Notebook: point edits to a helical minibinder against bacterial thioredoxin

The target is thioredoxin, from bacteria.

Target sequence: MVRETNEETFDQEIKQGVALVDFFATWCPPCKIMHPVVEEISKEYEGKAKVLKVDVDRNPELAMRYSIMSVPTFIIFKDGDISSGVIGAVPKSELTKRIDEALGKK

Starting binder sequence: SRVRRLIRRIDRVLDEAEDIIEEIRNDEEARELYFQAEYVEGILRQFKRALRRNADKDDNRLRIIILQTRFVIDQFNDIKEDLEEERRRRRR

Backbone model:
Amino acid sequence: MVRETNEETFDQEIKQGVALVDFFATWCPPCKIMHPVVEEISKEYEGKAKVLKVDVDRNPELAMRYSIMSVPTFIIFKDGDISSGVIGAVPKSELTKRIDEALGKK
Amino acid sequence: SRVRRLIRRIDRVLDEAEDIIEEIRNDEEARELYFQAEYVEGILRQFKRALRRNADKDDNRLRIIILQTRFVIDQFNDIKEDLEEERRRRRR
């Protein structure tokens, strides 16, 4: 289950462990295409990695902090630090590959 | 400088992307890869402009722009790998 986070809770949510963050906008058709893909990932990684989403229009300070210039943007965090990312609608495997790398899998 | 070296790397990747896009423009079996390559080319041009605007700043924003630029270059490398794999499949 993908949780929506915001400027109040974001730092605590990514502080420990691995998190995939979907930076999106409601007007964004490729974001809508990716929502079911991200939901699948959330179920597959339950207990292993957090899967979060951030509405860039409702959270402009987060969008500015991470220089989000296009949506969707996916950033993988490890213990609060940026580990990797992808921009745009991508195959599911491009996201899971990067989550697995952050988890220490080969 | 680090920014200048990255911009030169972007320019080389853009040249390579333009060649690949032209090569597969009419290849119906590579149509998804064609659209992905065009999208990544456009994003790289945006990051090139952002790097130029922020080149003289030593702040966290520049650091994140540099990181994201490298992610997009990695995405392009993934597109190249997928295209080569697709061409191998066709020959078999």

Every structure and every binding outcome below was computed, and none was measured.

The first variant was I65H, on helix 3 of the binder, made in the starting design, which served as the first running best. I65 only grazed S67 in the target loop after Y66. Carrying I65H, the binder was predicted to be about unchanged in binding relative to the running best, so the edit was not kept. The new H65 lay against target M69, while binder Y39, on helix 2, lost its H-bond to target S70. The new contact and the lost one may roughly offset each other, which would fit a level result.

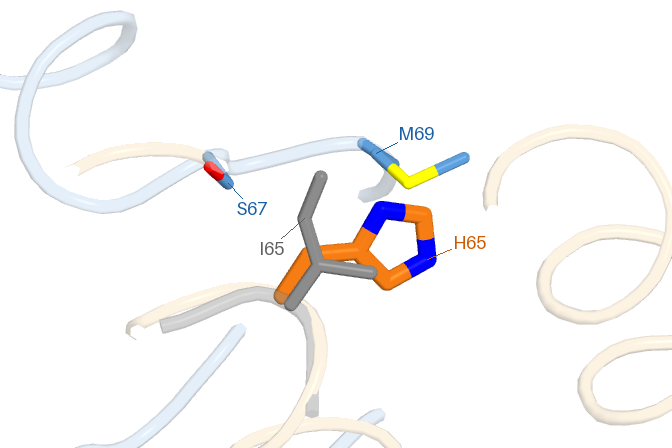
Close-up of I65H, with the old side chain in gray, the new one in orange, and target residues S67 and M69 in blue. The close-ups each come from a single predicted structure, whose polar contacts are dashed; some don't hold up in repeat predictions, and the text doesn't count them.

The next edit was D74R, also on helix 3, where the binder faces the charged target helix that holds K97, R98 and E101. D74 came only marginally near R98. The D74R variant's affinity probably rose above that of the running best, and the edit was carried forward. R74 formed a salt bridge with target E101 and lay along R98, though it also sat near the positive charges of K97 and R98. The likely reason is that the attraction to E101 outweighs that repulsion.

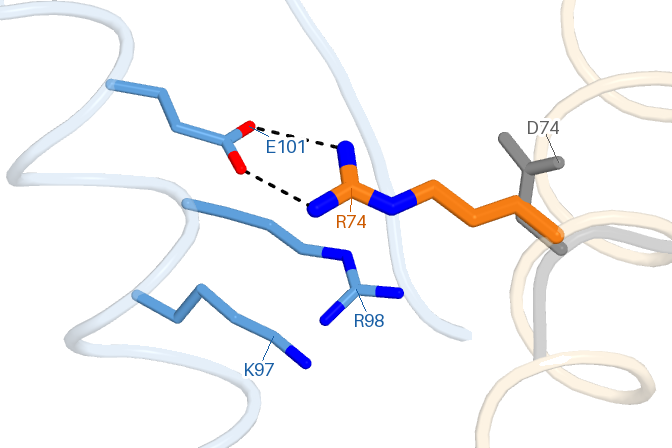
Close-up of D74R, with target residues K97, R98 and E101 drawn.

R61L followed, near the start of helix 3. R61 was at the fringe of the interface, just reaching target M64 and S67. Once R61L was made, the binder was predicted to grip the target far more loosely than the running best did, and the edit was dropped. L61 had the same faint contacts as the arginine, and Y39 lost its H-bond to S70. That H-bond had also gone missing with I65H, at no clear predicted cost, so the contacts do not explain a drop this large. Replacing a charged side chain with a greasy one at a sparsely covered edge may be part of it, but that is a guess.

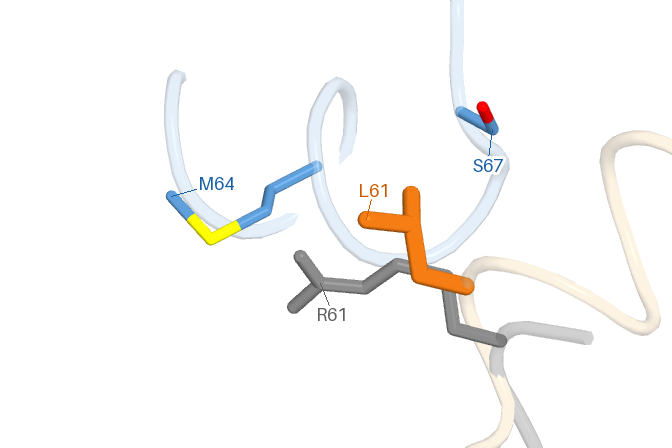
Close-up of R61L, with target residues M64 and S67 drawn.

F71Y came next, in the middle of helix 3. F71 lay over the target strands, against I82, S83, S84 and G85. For F71Y, predicted binding to the target was much lower, and F71 stayed. The binder settled into a different pose, in which Y71 had no lasting contact with the target. The edit adds only a hydroxyl to the ring, so a plausible reading is that this polar group is poorly tolerated where the phenylalanine had been buried.

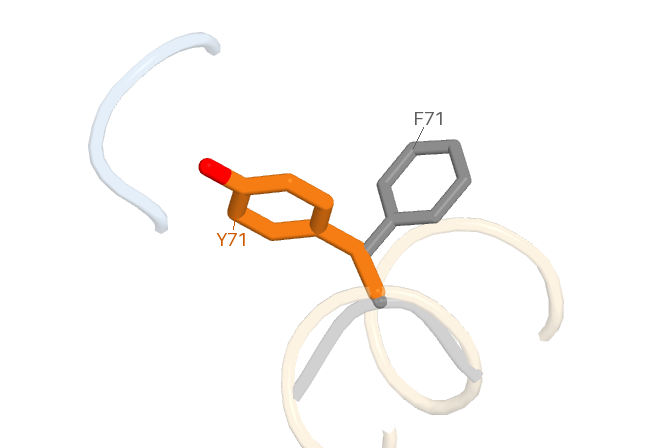
Close-up of F71Y, with the old binder laid onto the new pose and no target residue close enough to be drawn.

On helix 2, the edit was I43H. I43 rested against target I87, one greasy side chain on another. Carrying I43H, the binder was predicted to be greatly impaired in binding relative to the running best, and the isoleucine was retained. H43 gained an H-bond to S70 and touched both S70 and I87, but binder F47 lost its own contact with I87. The new H-bond evidently did not make up for the change in the model. A polar ring is probably a poor substitute for an aliphatic side chain beside I87.

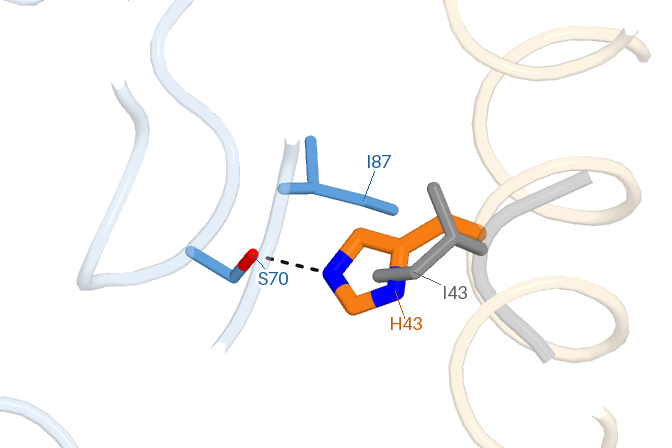
Close-up of I43H, with target residues S70 and I87 drawn.

Q68N shortened a side chain on helix 3 while keeping its amide. Q68 made an H-bond to the backbone of target Y66. The Q68N variant's affinity probably sank far below that of the running best, so Q68 remained. The prediction did not settle on a trustworthy arrangement for this variant, which means that its contacts cannot be read. The shorter asparagine may fail to reach the Y66 backbone, but the model cannot confirm it.

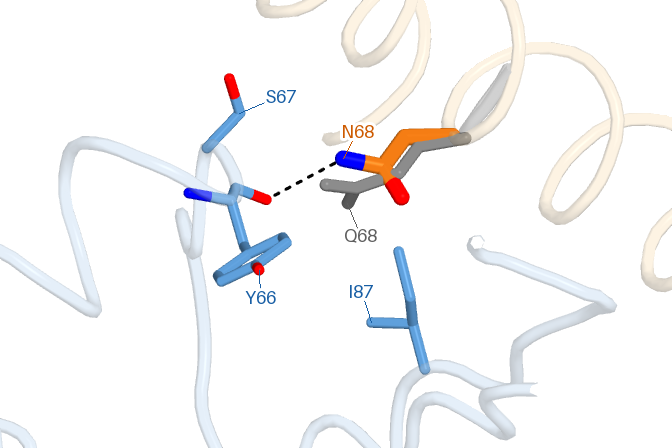
Close-up of Q68N, with target residues Y66, S67 and I87 drawn.

Y39Q replaced an aromatic side chain on helix 2. Y39 had an H-bond to S70 and lay against I87 and G88, where a target strand runs out into a loop. With Y39Q made, the binder was predicted to grip the target much more tightly than the running best did, and the edit joined D74R in a new running best. Q39 moved its contacts along the loop to G88 and A89, with an H-bond to the backbone of A89. Elsewhere, binder Q46 gained an H-bond to the backbone of M69 and contact with its side, and I65 came to rest on M69. The amide of glutamine suits an exposed loop backbone, which probably contributes, together with the wider resettling around M69.

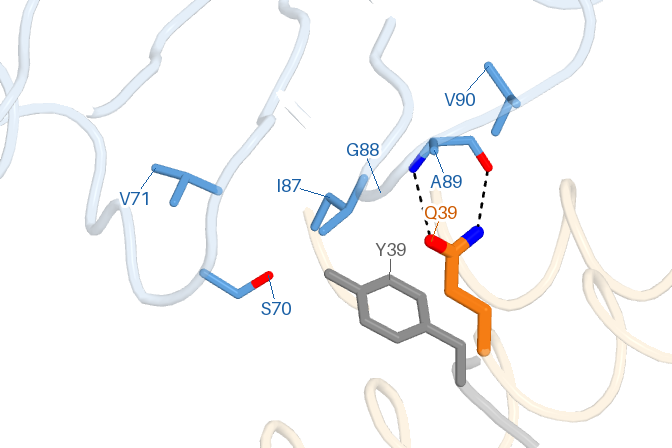
Close-up of Y39Q, with target residues S70, V71, I87, G88, A89 and V90 drawn.

Position 68 was then edited again, this time as Q68H. In the new running best, Q68 held its H-bond to the backbone of Y66 and also touched I87. For Q68H, predicted binding to the target was steady, and the glutamine was left in place. H68 kept the H-bond to the Y66 backbone and lay against S67, I75 and I87, while binder I64 picked up contact with S67. Histidine is polar and long enough to preserve the backbone H-bond, which may be why it was tolerated.

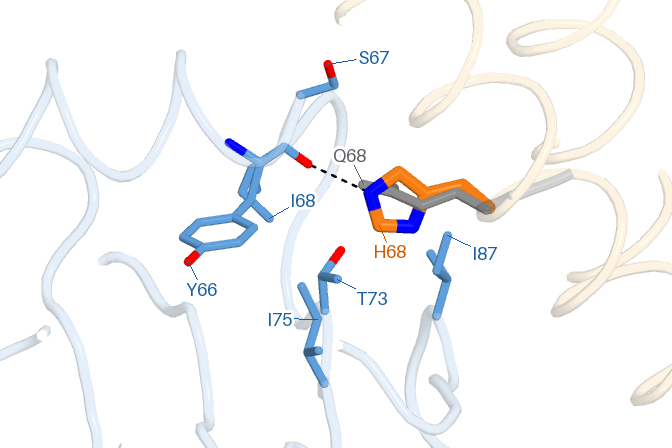
Close-up of Q68H, with target residues Y66, S67, I68, T73, I75 and I87 drawn.

Q75N was a similar shortening, two turns further along helix 3. Q75 rested on V86 and made an H-bond to the backbone of I87, both on an edge of the target's sheet. Carrying Q75N, the binder was predicted to be impaired in binding relative to the running best, and the edit was set aside. N75 lost both contacts and came only faintly near V90, E94 and R98. The simplest inference is that asparagine is too short to keep the H-bond to the strand.

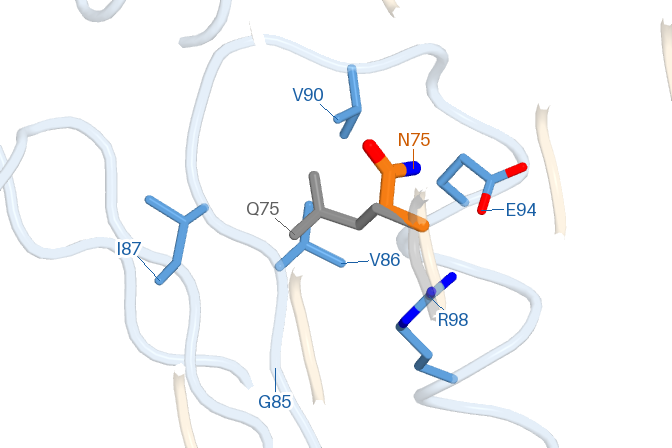
Close-up of Q75N, with target residues G85, V86, I87, V90, E94 and R98 drawn.

Q46K put a positive charge on helix 2. Q46 made an H-bond to the backbone of M69 and lay against that residue. The Q46K variant's affinity probably stayed level with that of the running best, which was left as it was. K46 kept the H-bond to the M69 backbone but lost the broader contact with M69. Keeping the H-bond may be enough here, since lysine, like glutamine, is long and polar.

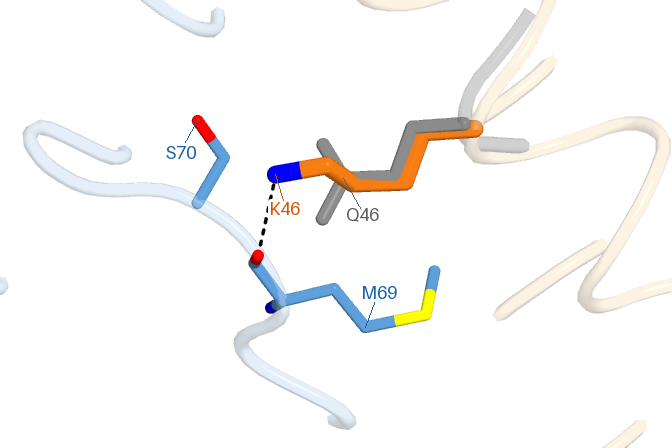
Close-up of Q46K, with target residues M69 and S70 drawn.

I64M exchanged one greasy side chain for a longer, more flexible one on helix 3. I64 rested against the ring of target Y66. Once I64M was made, the binder was predicted to grip the target more tightly than the running best did, and the edit was carried forward alongside D74R and Y39Q. M64 touched Y66, S67 and I82. Nearby, binder N60 gained an H-bond to the backbone of R65, and Q68 gained one to the backbone of S67. Methionine's greater reach across this greasy patch is a likely reason.

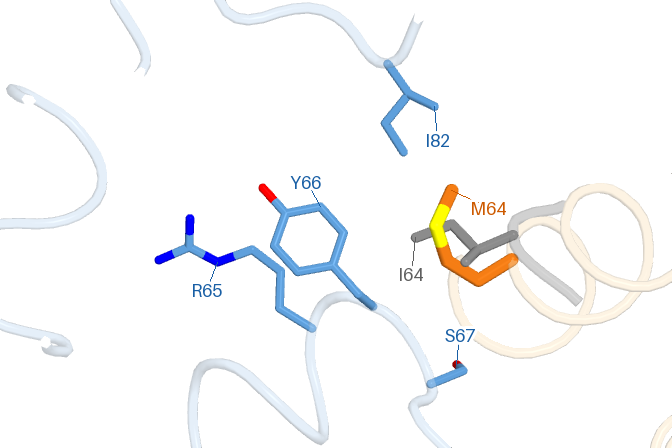
Close-up of I64M, with target residues R65, Y66, S67 and I82 drawn.

F47L trimmed an aromatic side chain on helix 2. F47 lay against both M69 and I87. For F47L, predicted binding to the target was steady, and F47 was retained. L47 stayed on M69 but no longer met I87. Leucine is smaller but still greasy, which may be all that this spot strictly needs.

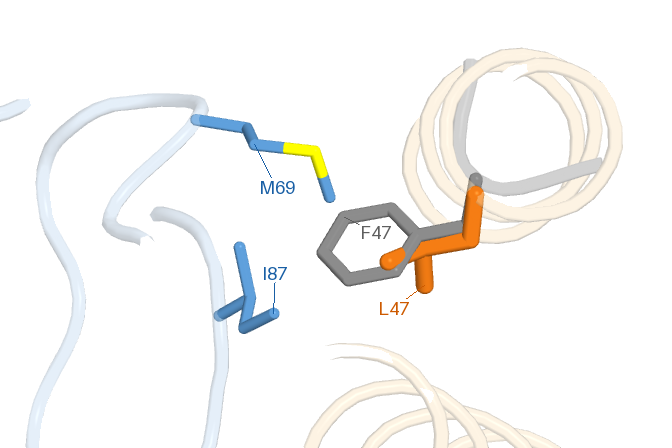
Close-up of F47L, with target residues M69 and I87 drawn.

D78S removed a negative charge from helix 3. D78 formed salt bridges with target K97 and R98, but it also lay against E94, which has the same charge. Carrying D78S, the binder was predicted to be about unchanged in binding relative to the running best, and the aspartate stayed. S78 only skimmed E94 and K97, and binder D82 no longer sat near E94. Losing attraction and repulsion together may leave little net change.

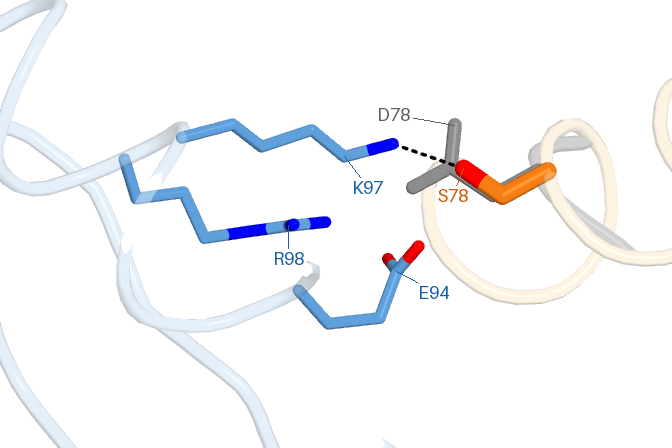
Close-up of D78S, with target residues E94, K97 and R98 drawn.

N60D changed a neutral amide to an acid at the start of helix 3. N60 made an H-bond to the backbone of R65. The N60D variant's affinity probably stayed level with that of the running best, and the edit was not adopted. D60 had no lasting contact with the target, and Q68 lost its H-bond to the backbone of S67, although nothing was recorded as lost at Y66. These H-bonds, which had appeared with I64M, therefore seem to add little on their own in the prediction.

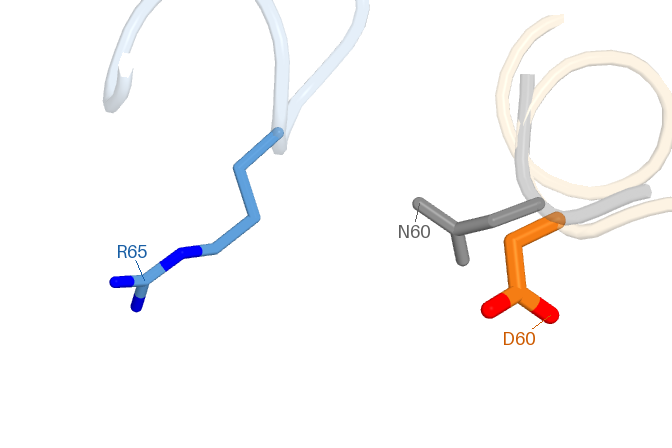
Close-up of N60D, with target residue R65 drawn.

E32T was made on helix 2, at the outer edge of the interface. E32 came just within reach of target P91. With E32T made, the binder was predicted to grip the target about as tightly as the running best did, which was left unchanged. T32 was no closer to P91, though binder Q36 came to rest on V90. A side chain with so little contact probably has little influence.

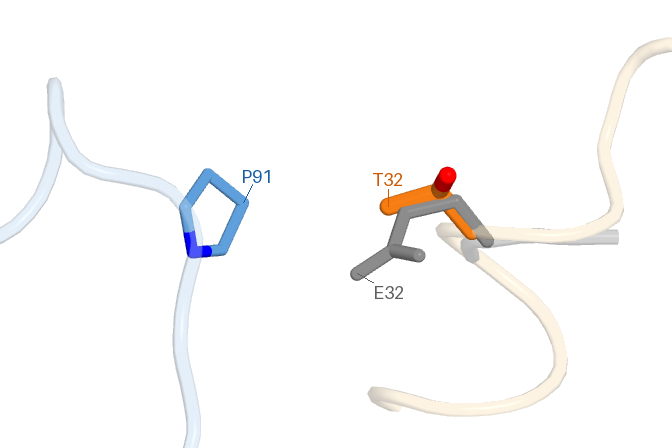
Close-up of E32T, with target residue P91 drawn.

R61H returned to position 61. R61 now lay at the margin of S67 and M69. For R61H, predicted binding to the target was steady, and the arginine was kept. H61 made an H-bond to S67. Since histidine was tolerated where leucine had not been, a polar side chain probably suits this edge better than a greasy one, although the two were tested in different backgrounds.

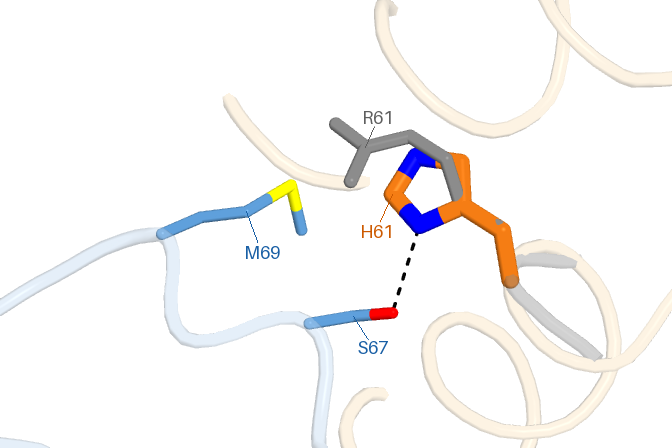
Close-up of R61H, with target residues S67 and M69 drawn.

The overall best was therefore the starting design with D74R, Y39Q and I64M, predicted to bind far better than the start.

Best binder sequence: SRVRRLIRRIDRVLDEAEDIIEEIRNDEEARELYFQAEQVEGILRQFKRALRRNADKDDNRLRMIILQTRFVIRQFNDIKEDLEEERRRRRR

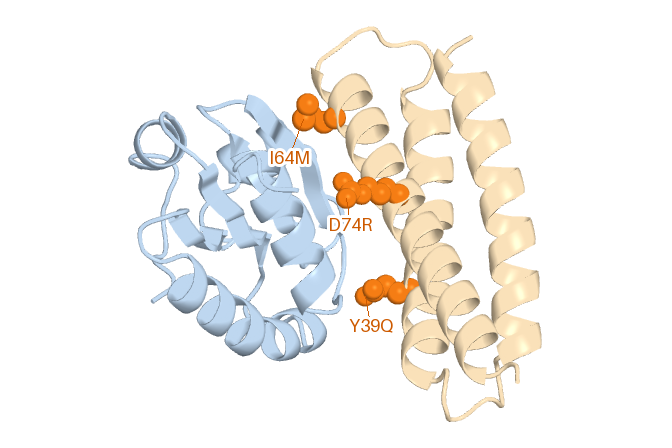
The whole final complex, with the target in pale blue, the binder in pale orange, and the side chains that differ from the start shown as orange spheres.

Taken together, the predictions favor a binder that sets a greasy stripe across thioredoxin's Y66, M69, I82 and I87 and frames it with polar side chains that reach the target's backbone. On helix 3, position 64 favors a long, flexible greasy side chain such as methionine, and position 71 favors phenylalanine, with even the added hydroxyl of tyrosine predicted to be costly. On helix 2, position 43 calls for an aliphatic side chain against I87. Position 47 is more forgiving, accepting phenylalanine or leucine.

The polar positions depend on reach. Position 39 favors glutamine over tyrosine beside G88 and A89. Position 68 accepts glutamine or histidine, both of which meet the backbone of Y66, but not the shorter asparagine. Position 75 likewise favors glutamine over asparagine, next to V86 and I87. Position 46 takes glutamine or lysine, both of which reach the backbone of M69.

Around the target helix with E94, K97, R98 and E101, charge matters unevenly. Arginine at position 74 is favored, probably through E101, whereas the aspartate at 78 looks dispensable, since it attracts and repels at once. Positions 32 and 60 tolerated their edits, as did 65, though that one was tested only in the starting design. What to avoid is a polar group in the greasy stripe at 43 or 71, a shortened amide at 68 or 75, and leucine at 61, where the cause of the predicted loss remains unclear.